Designing a minibinder for a bacterial CGNR zinc finger protein

The surface this binder covers, on a bacterial zinc finger CGNR domain-containing protein, spans helices, loops and strand residues. It mixes aromatic and other nonpolar side chains with acidic residues and arginines. The 81-residue minibinder starts out lying across it mainly through helix 4, with further contacts from helices 1 and 3.

Target sequence: MAGNTALDLVNTLDNRFHEGGPDELLESYDDLLRFVQQAGLLTAAQVRRLRRQTGAEAERRRALDQVKELREAVAGVAYALLDAEELPIHGIATLQEYFHRANAARRLTDDGKRLVWSWPEGEKLSAPLWLLTREGEKLLLSEQVNRLRFCASDTCRWLFLDTSKNQTRRWCDMKICGNRMKARRYQARLAGE

Starting binder sequence: MPLTPRQQEIDRQLRAALKAEFKRRYGDPSEFEALLAASGIEKDFMQAYEAIEAGGEQGYDAQLRRLMKKFFLKVDRIKDQ

Here is the predicted structure of the unmutated complex.
């Protein structure tokens, strides 16, 4: 099931608007490593190398905190776009700073066939941060933001991209029917309808 | 409170999809039910049924992706012990 890694990052704070408080899925740097491995941004071997580094707990904590800061900046812009609200000045400034720092941290490397940008994956504890920063940039600076949606439930505003071309056909095959996303007036306004 | 017939069908489909992906990632589905319970993910199922009933076709895709991401982060955490 394909998705968008930047939105998956936003959704690692699950149930953001629940009165009982949100559910933080990134409780440790190891959780961050599991997330980026599952997203295909790091291989299992690269994750193992990062786990083996000793004496770096402060750096791990800092990298995790920065990923959460990036996450909330991406979330703030994404929800403002969906709610047809003014984009948050602080969120934009945070994104700008992370985009600049990711560009400064990348290195040209040779993969045996061509030059590629890397964030020395498997060597730098901050590599997950920069890879996720790139994913946020790809999303927010693309036309794909026009496909941004959230879950229709009052208790869930989980973000996703609508990438299906044949939504109705696939849905009927699953034999699950519910209320239509078309009943959501926010979605219609955001789409310019 | 017992599940409605519609919620029972949603439950079967969610569990089947989670189990299929579990088999794809780990090769052996024999631990699926134990890890499903240990992950605590089943407490999210009622909210998922409600969101799917409200959201139609996109609601199912969204909730399945949410449960997939949450479940497998928890499973891998358990397996790393």
């Amino acid at each position: 099931m394909a998705g968008n890694t930047a939105l998956d990052l936003v959704n690692t704070l699950d149930n953001r608007f629940h009165e009982g408080g949100p559910d933080e899925l990134l409780e440790s740097y190891d959780d961050l490593l599991r997330f980026v491995q599952q997203a295909g941004l790091l291989t299992a071997a690269q994750v193992r190398r990062l786990r083996r580094q000793t004496g770096a707990e402060a750096e791990r904590r800092r990298a995790l905190d920065q990923v959460k800061e990036l996450r909330e900046a991406v979330a703030g812009v994404a929800y403002a776009l969906l709610d047809a609200e003014e984009l948050p000045i602080h969120g934009i400034a945070t994104l700008q700073e992370y985009f600049h720092r990711a560009n400064a941290a990348r290195r040209l490397t040779d993969d045996g066939k061509r030059l590629v940008w890397s964030w020395p994956e498997g060597e730098k504890l901050s590599a997950p941060l920069w890879l996720l920063t790139r994913e946020g940039e790809k999303l927010l600076l693309s036309e794909q933001v026009n496909r941004l949606r959230f879950c229709a439930s009052d208790t869930c505003r989980w973000l996703f991209l609508d990438t299906s071309k044949n939504q109705t056909r696939r849905w009927c095959d699953m034999k699950i029917c519910g209320n239509r996303m078309k009943a959501r007036r926010y979605q219609a306004r955001l789409a310019g309808e | 409170m017992p599940l409605t017939p519609r919620q029972q069908e949603i439950d079967r489909q969610l569990r089947a999809a989670l189990k299929a992906e579990f088999k794809r990632r780990y090769g052996d589905p024999s631990e699926f039910e134990a890890l499903l319970a240990a992950s605590g993910i089943e407490k999210d199922f009622m909210q998922a049924y409600e969101a799917i009933e409200a959201g139609g076709e996109q609601g199912y895709d969204a909730q399945l992706r949410r449960l997939m991401k949450k479940f497998f982060l928890k499973v891998d955490r358990i397996k790393d012990q």

All structures and outcomes here are computed, and none comes from an experiment. Every change is in the binder, and each design is made from the running best and compared with it.

Design 1. Problem: What do Q58L and R65Q, both in helix 4, do to the starting binder? Solution: Predicted affinity increases, and both changes enter the running best. Binder Q58 rests on target F160 and hydrogen bonds to D162, while leucine trades that bond for packing against target F160, R170 and W171. Binder position 65 loses its salt bridge to target D8, keeps W158 and exchanges G3 for M1. The pose shifts, and binder R66 loses its hydrogen bond to target N15. Leucine plausibly suits its aromatic neighbours, but either change could be responsible.

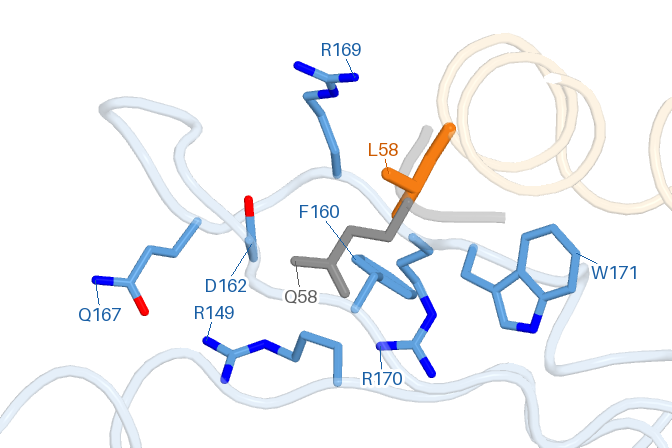
Q58L beside target F160, D162, R170 and W171, with the old side chain gray, the new one orange and target residues blue. Throughout, dashed lines are the polar contacts of just the one model drawn; a bond that most other predictions lack is treated as absent in the text.

Design 2. Problem: How does the binder fare with L58M and L73K in helix 4? Solution: Predicted affinity decreases sharply. No reliable pose emerges, so only the old contacts offer clues. Binder L73 nestles against target L25, R34 and F35, where lysine would put a positive charge beside two nonpolar residues and an arginine. That looks more disruptive than methionine at 58, though the two are not tested separately.

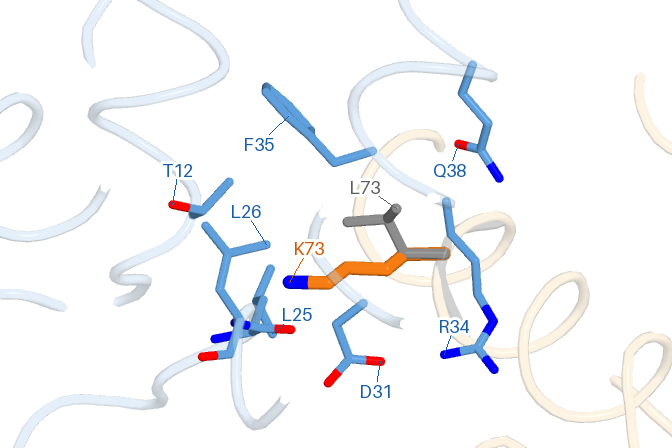
L73K laid onto the earlier pose, near target L25, R34 and F35.

Design 3. Problem: What follows from R25N in helix 1 and Q47T in helix 3? Solution: There is a large decrease in predicted affinity, and the binder cannot be placed with confidence. In the running best, R25 only grazes target Q38, but binder Q47 hydrogen bonds to target N15 and T155, including the latter's backbone. Threonine may be too short to bridge those loops.

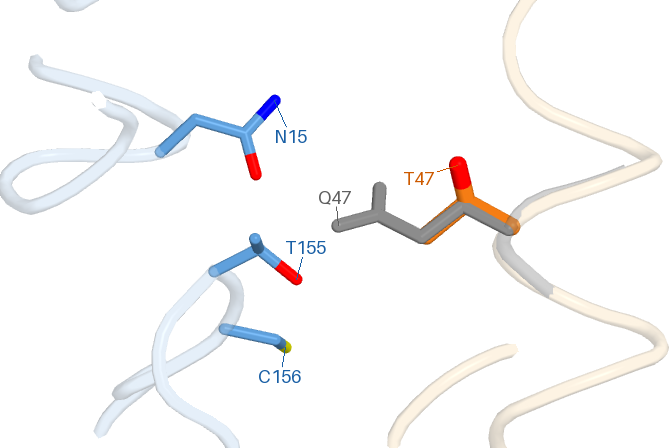
Q47T superimposed on the earlier pose, with target N15, T155 and C156.

Design 4. Problem: What happens when helix 4 carries L58D and L73G? Solution: Predicted affinity decreases steeply, leaving no dependable pose. Glycine removes the side chain that rests on target L25, R34 and F35, and aspartate brings a charge to the position facing target F160 and W171. Lost nonpolar packing is a likely cause.

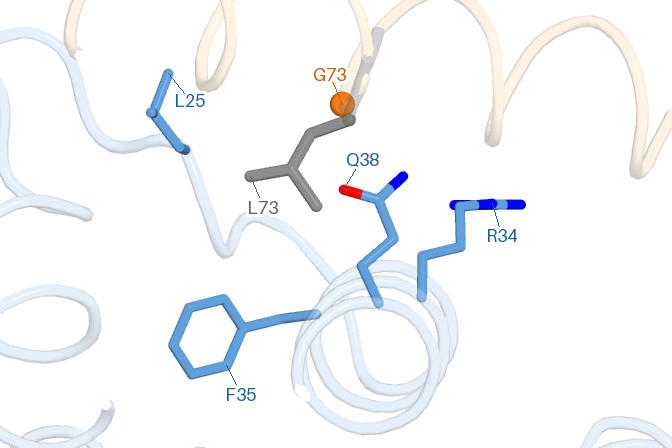
L73G laid onto the earlier pose, facing target L25, R34, F35 and Q38.

Design 5. Problem: What is the effect of K69R and F72M in helix 4? Solution: Predicted affinity decreases. Arginine keeps the salt bridge to target D8 but loses lysine's packing against it, while the backbone hydrogen bond from binder position 72 to target Q38 survives. The shifted binder even gains contacts, including its A62 against target W158, so the contacts do not readily explain the decrease.

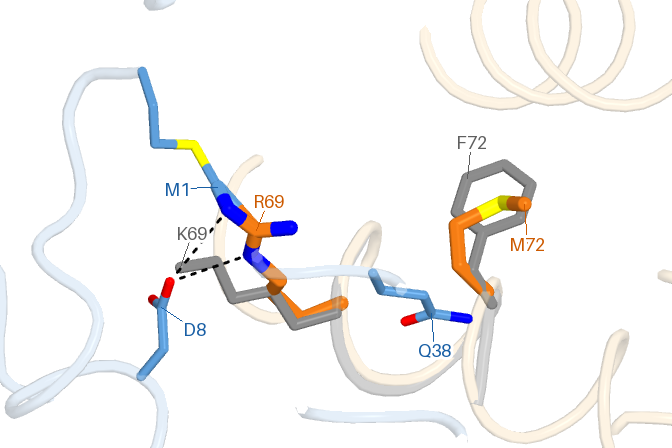
K69R and F72M near target M1, D8 and Q38, with the old binder laid onto the new pose.

Design 6. Problem: Where do A54H in helix 3 and L58E in helix 4 lead? Solution: They lead to a decrease in predicted affinity. The pose moves, and binder position 54 only skims the target with either side chain. Binder E58 retains target W171 but loses F160 and R170, suggesting that a carboxylate fits this partly aromatic patch less well than leucine.

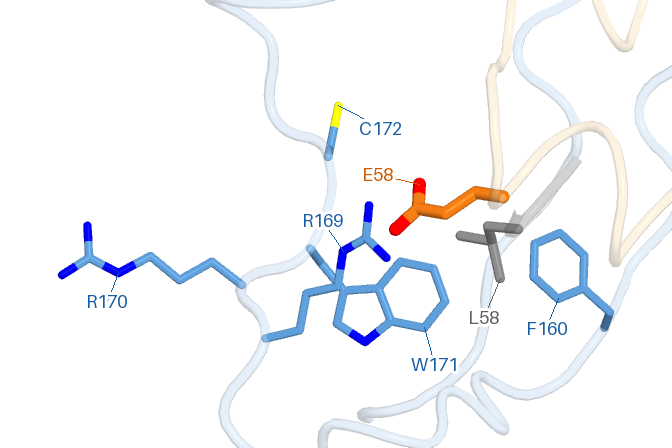
L58E beside target F160, R170 and W171.

Design 7. Problem: What comes of Q47E in helix 3 with R66S and F72Y in helix 4? Solution: Predicted affinity decreases greatly, and the binder's placement becomes uncertain. Binder R66 forms a salt bridge with target D14 and lies against W158, roles that a small, neutral serine is unlikely to fill. Glutamate at 47 also lacks glutamine's hydrogen bond donor. Binder F72 bonds through its backbone, so tyrosine is a less obvious suspect.

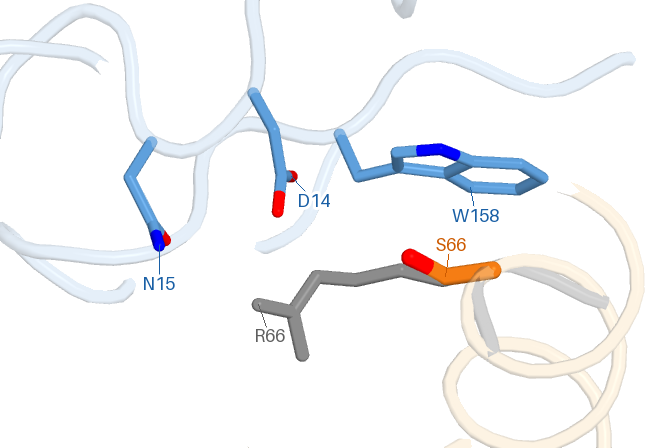
R66S superimposed on the earlier pose, with target D14, N15 and W158.

Design 8. Problem: How do Q47E and A54K in helix 3 combine with G59S in helix 4? Solution: The result is a large decrease in predicted affinity. Binder E47 loses the hydrogen bonds to target N15 and T155 and merely brushes N15. Binder K54 finds no lasting partner, and S59 only just reaches target C151. As the pose shifts, binder L58 also leaves target W171. The lost hydrogen bonds are a plausible cause, consistent with the other replacements of Q47.

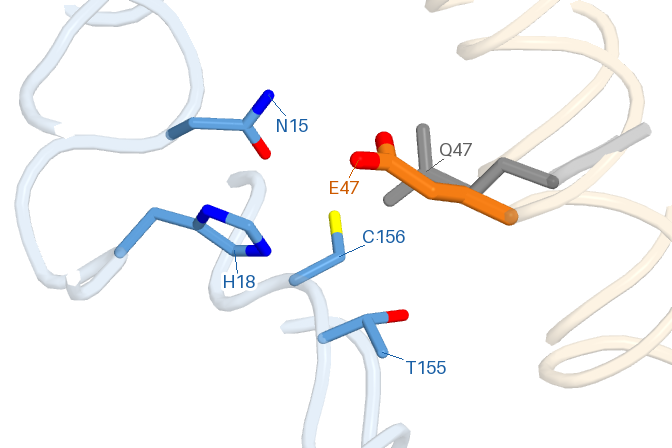
Q47E near target N15, H18, T155 and C156.

Design 9. Problem: What do L58G, M68L and K69L do in helix 4? Solution: Predicted affinity stays about level, and the changes are not kept. Glycine gives up nearly all the packing at binder position 58, and position 68 has no stable contact before or after. In a shifted pose, binder L69 exchanges the salt bridge to target D8 for packing against N11, T12, L25, F35 and W158. A gain at 69 may be offsetting a loss at 58.

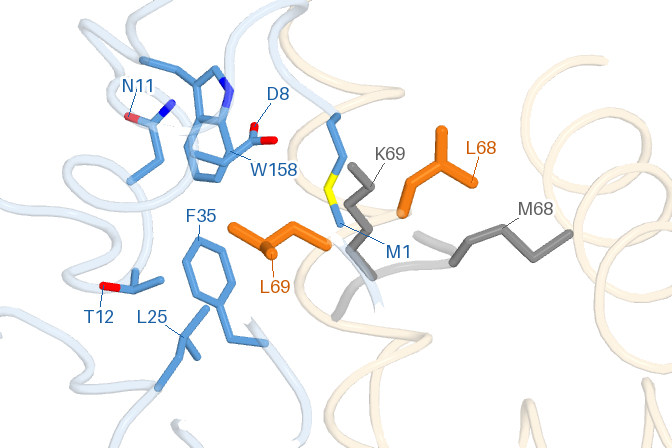
K69L and M68L with target D8, N11, T12, L25, F35 and W158.

Design 10. Problem: How does the binder respond to R66Q and M68K in helix 4? Solution: Predicted affinity decreases sharply. Binder Q66 still meets target W158 but cannot form the salt bridge to D14. The pose shifts, and binder Q65 loses target W158. Since position 68 again has no steady partner, the missing charge at 66 is the likelier explanation.

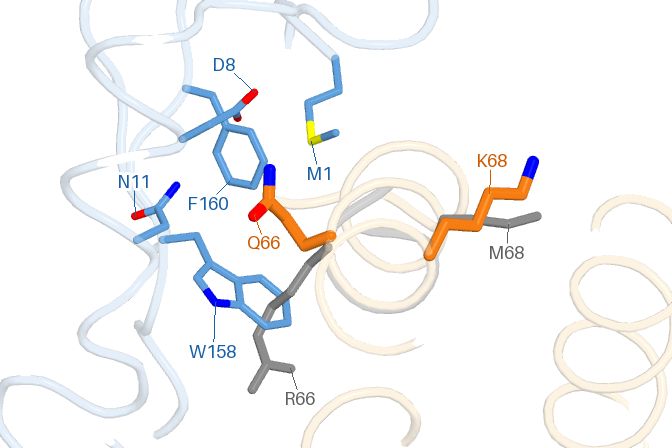
R66Q and M68K near target D8, N11 and W158, with the old binder laid onto the new pose.

Design 11. Problem: What if helix 4 takes L58Y, D76R and R77L? Solution: A large decrease in predicted affinity follows, with no trustworthy pose. Binder D76 lies against target R34 and hydrogen bonds to Q38, so arginine there would bring like charges together. Leucine cannot replace the salt bridges from binder R77 to target E27 and D31. Disrupted charge pairing probably contributes, while tyrosine's share is unknown.

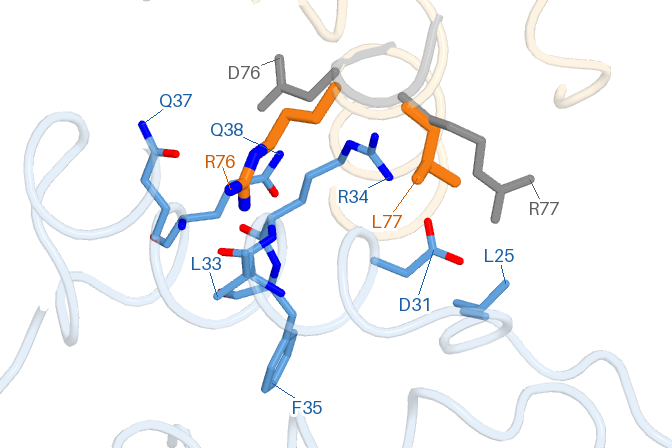
R77L and D76R laid onto the earlier pose, near target D31, R34 and Q38.

Design 12. Problem: What results from R25H in helix 1 and K70N in helix 4? Solution: Predicted affinity decreases greatly, and no pose is convincing. Binder R25 has hardly any contact to lose, but K70 pairs with target D14 and D23 and leans on L25. Asparagine is shorter and neutral, so the loss of those salt bridges may account for the result.

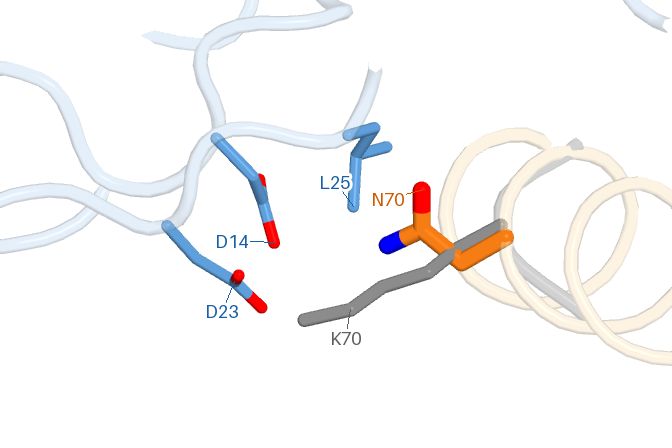
K70N superimposed on the earlier pose, with target D14, D23 and L25.

Design 13. Problem: How do the neighbouring helix 4 changes L58F and G59Q fare? Solution: Predicted affinity is essentially unchanged, and the running best stands. Phenylalanine keeps target F160 and W171 but loses R170. Glutamine rests on target C151, whereas glycine only brushes W171. This part of the interface appears to accommodate larger side chains without a net benefit.

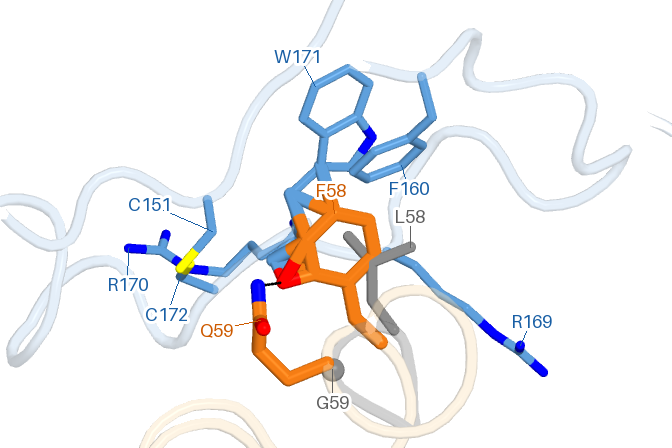
L58F and G59Q beside target C151, F160 and W171.

Design 14. Problem: What happens with A62V and D80Y in helix 4? Solution: Predicted affinity decreases steeply. In a shifted pose, binder position 62 moves from target W171 to W158 and F160. Tyrosine at 80 loses aspartate's salt bridges to target R34 and R51 and scarcely reaches R34. Those lost pairs may be the cause, though the bulkier valine could also be displacing the helix.

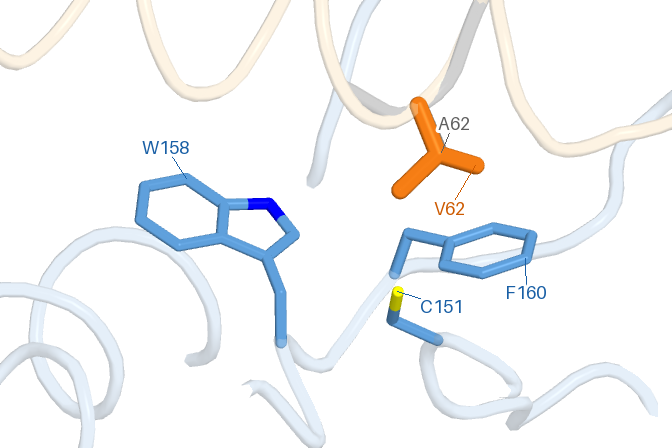
A62V near target C151, W158 and F160, with the old binder laid onto the new pose.

Design 15. Problem: What is the outcome of R66N and M68V in helix 4? Solution: The decrease in predicted affinity is large. Asparagine keeps target W158 but loses the salt bridge to D14, and binder V68 makes no lasting contact. Other links go too: binder Q47 to target N15, binder Q65 to target W158, and binder K70 to target D23. As with glutamine at 66, touching the tryptophan seems insufficient without the charge.

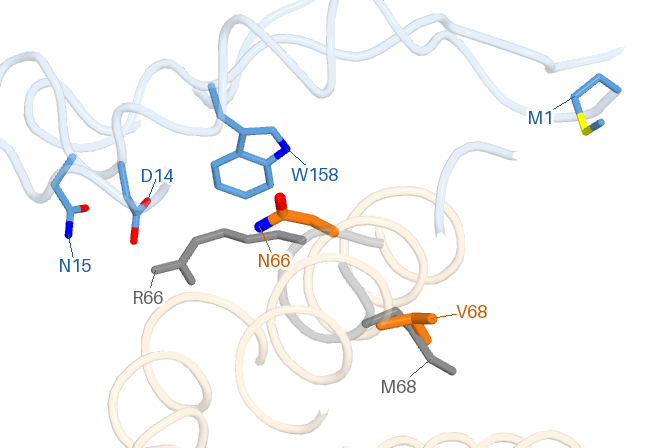
R66N and M68V with target M1, D14, N15 and W158.

Design 16. Problem: What comes of K23A in helix 1 with L58R and K69L in helix 4? Solution: Predicted affinity increases, and all three changes join the running best. Binder position 23 has no stable contact either way. Binder R58 keeps target F160 and swaps R170 and W171 for R149, F150 and C151, despite the like charge of R149. Binder L69 gives up target D8 to settle among M1, N11, T12, L25 and F35. The pose shifts, adding a hydrogen bond between the backbones of binder G59 and target C151. Binder A51 and E57 gain target C156 and W171 respectively, while binder Q65 loses target W158. Set beside design 9, this suggests that L69 helps when position 58 also packs well, although no change is isolated.

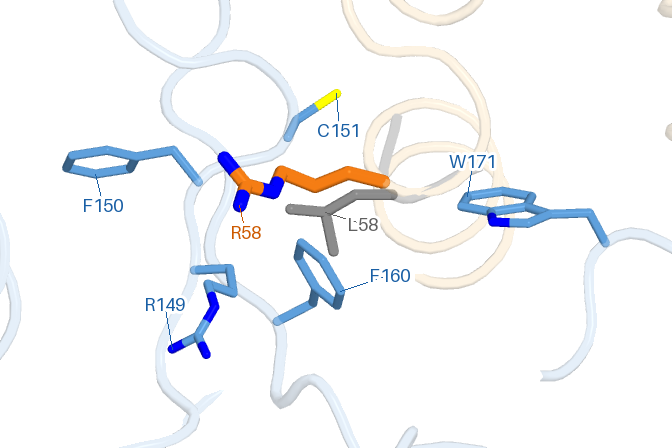
L58R near target R149, F150, C151 and F160, with the old binder laid onto the new pose.

Design 16 is the overall best, differing from the start by K23A, Q58R, R65Q and K69L. Its predicted affinity is far higher than the starting binder's, and its interface is modelled with confidence.

Final binder sequence: MPLTPRQQEIDRQLRAALKAEFARRYGDPSEFEALLAASGIEKDFMQAYEAIEAGGERGYDAQLQRLMLKFFLKVDRIKDQ

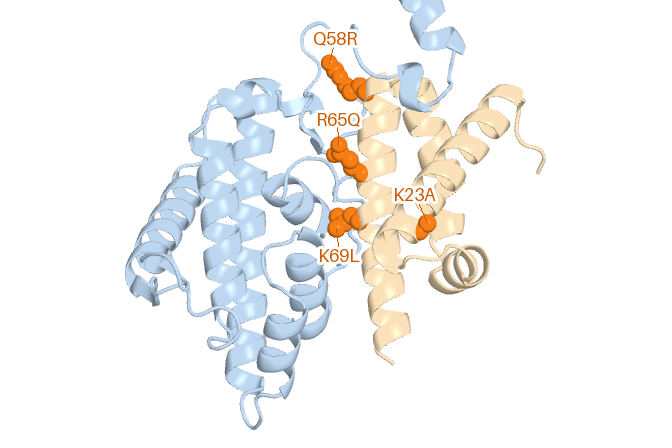
The final complex, with the target pale blue, the binder pale orange and the side chains that differ from the start as orange spheres.

Against this target, the predictions favor a helix 4 that combines nonpolar packing with matched charges. Leucines at binder positions 69 and 73 cover target L25 and F35. Around them, binder R66 and K70 pair with target D14, binder R77 with target E27 and D31, and binder D80 with target R34 and R51. Hydrogen bonds join binder D76 to target Q38 and, from helix 3, binder Q47 to target N15. Binder position 58 is more adaptable, with leucine, phenylalanine and arginine each able to lie against target F160.

The predictions disfavor designs that neutralize binder positions 66 or 70, replace Q47 with threonine or glutamate, put lysine or glycine at 73, place an acid at 58, or upset the charges at 76, 77 and 80. Because every design combines changes, each of these preferences remains an inference.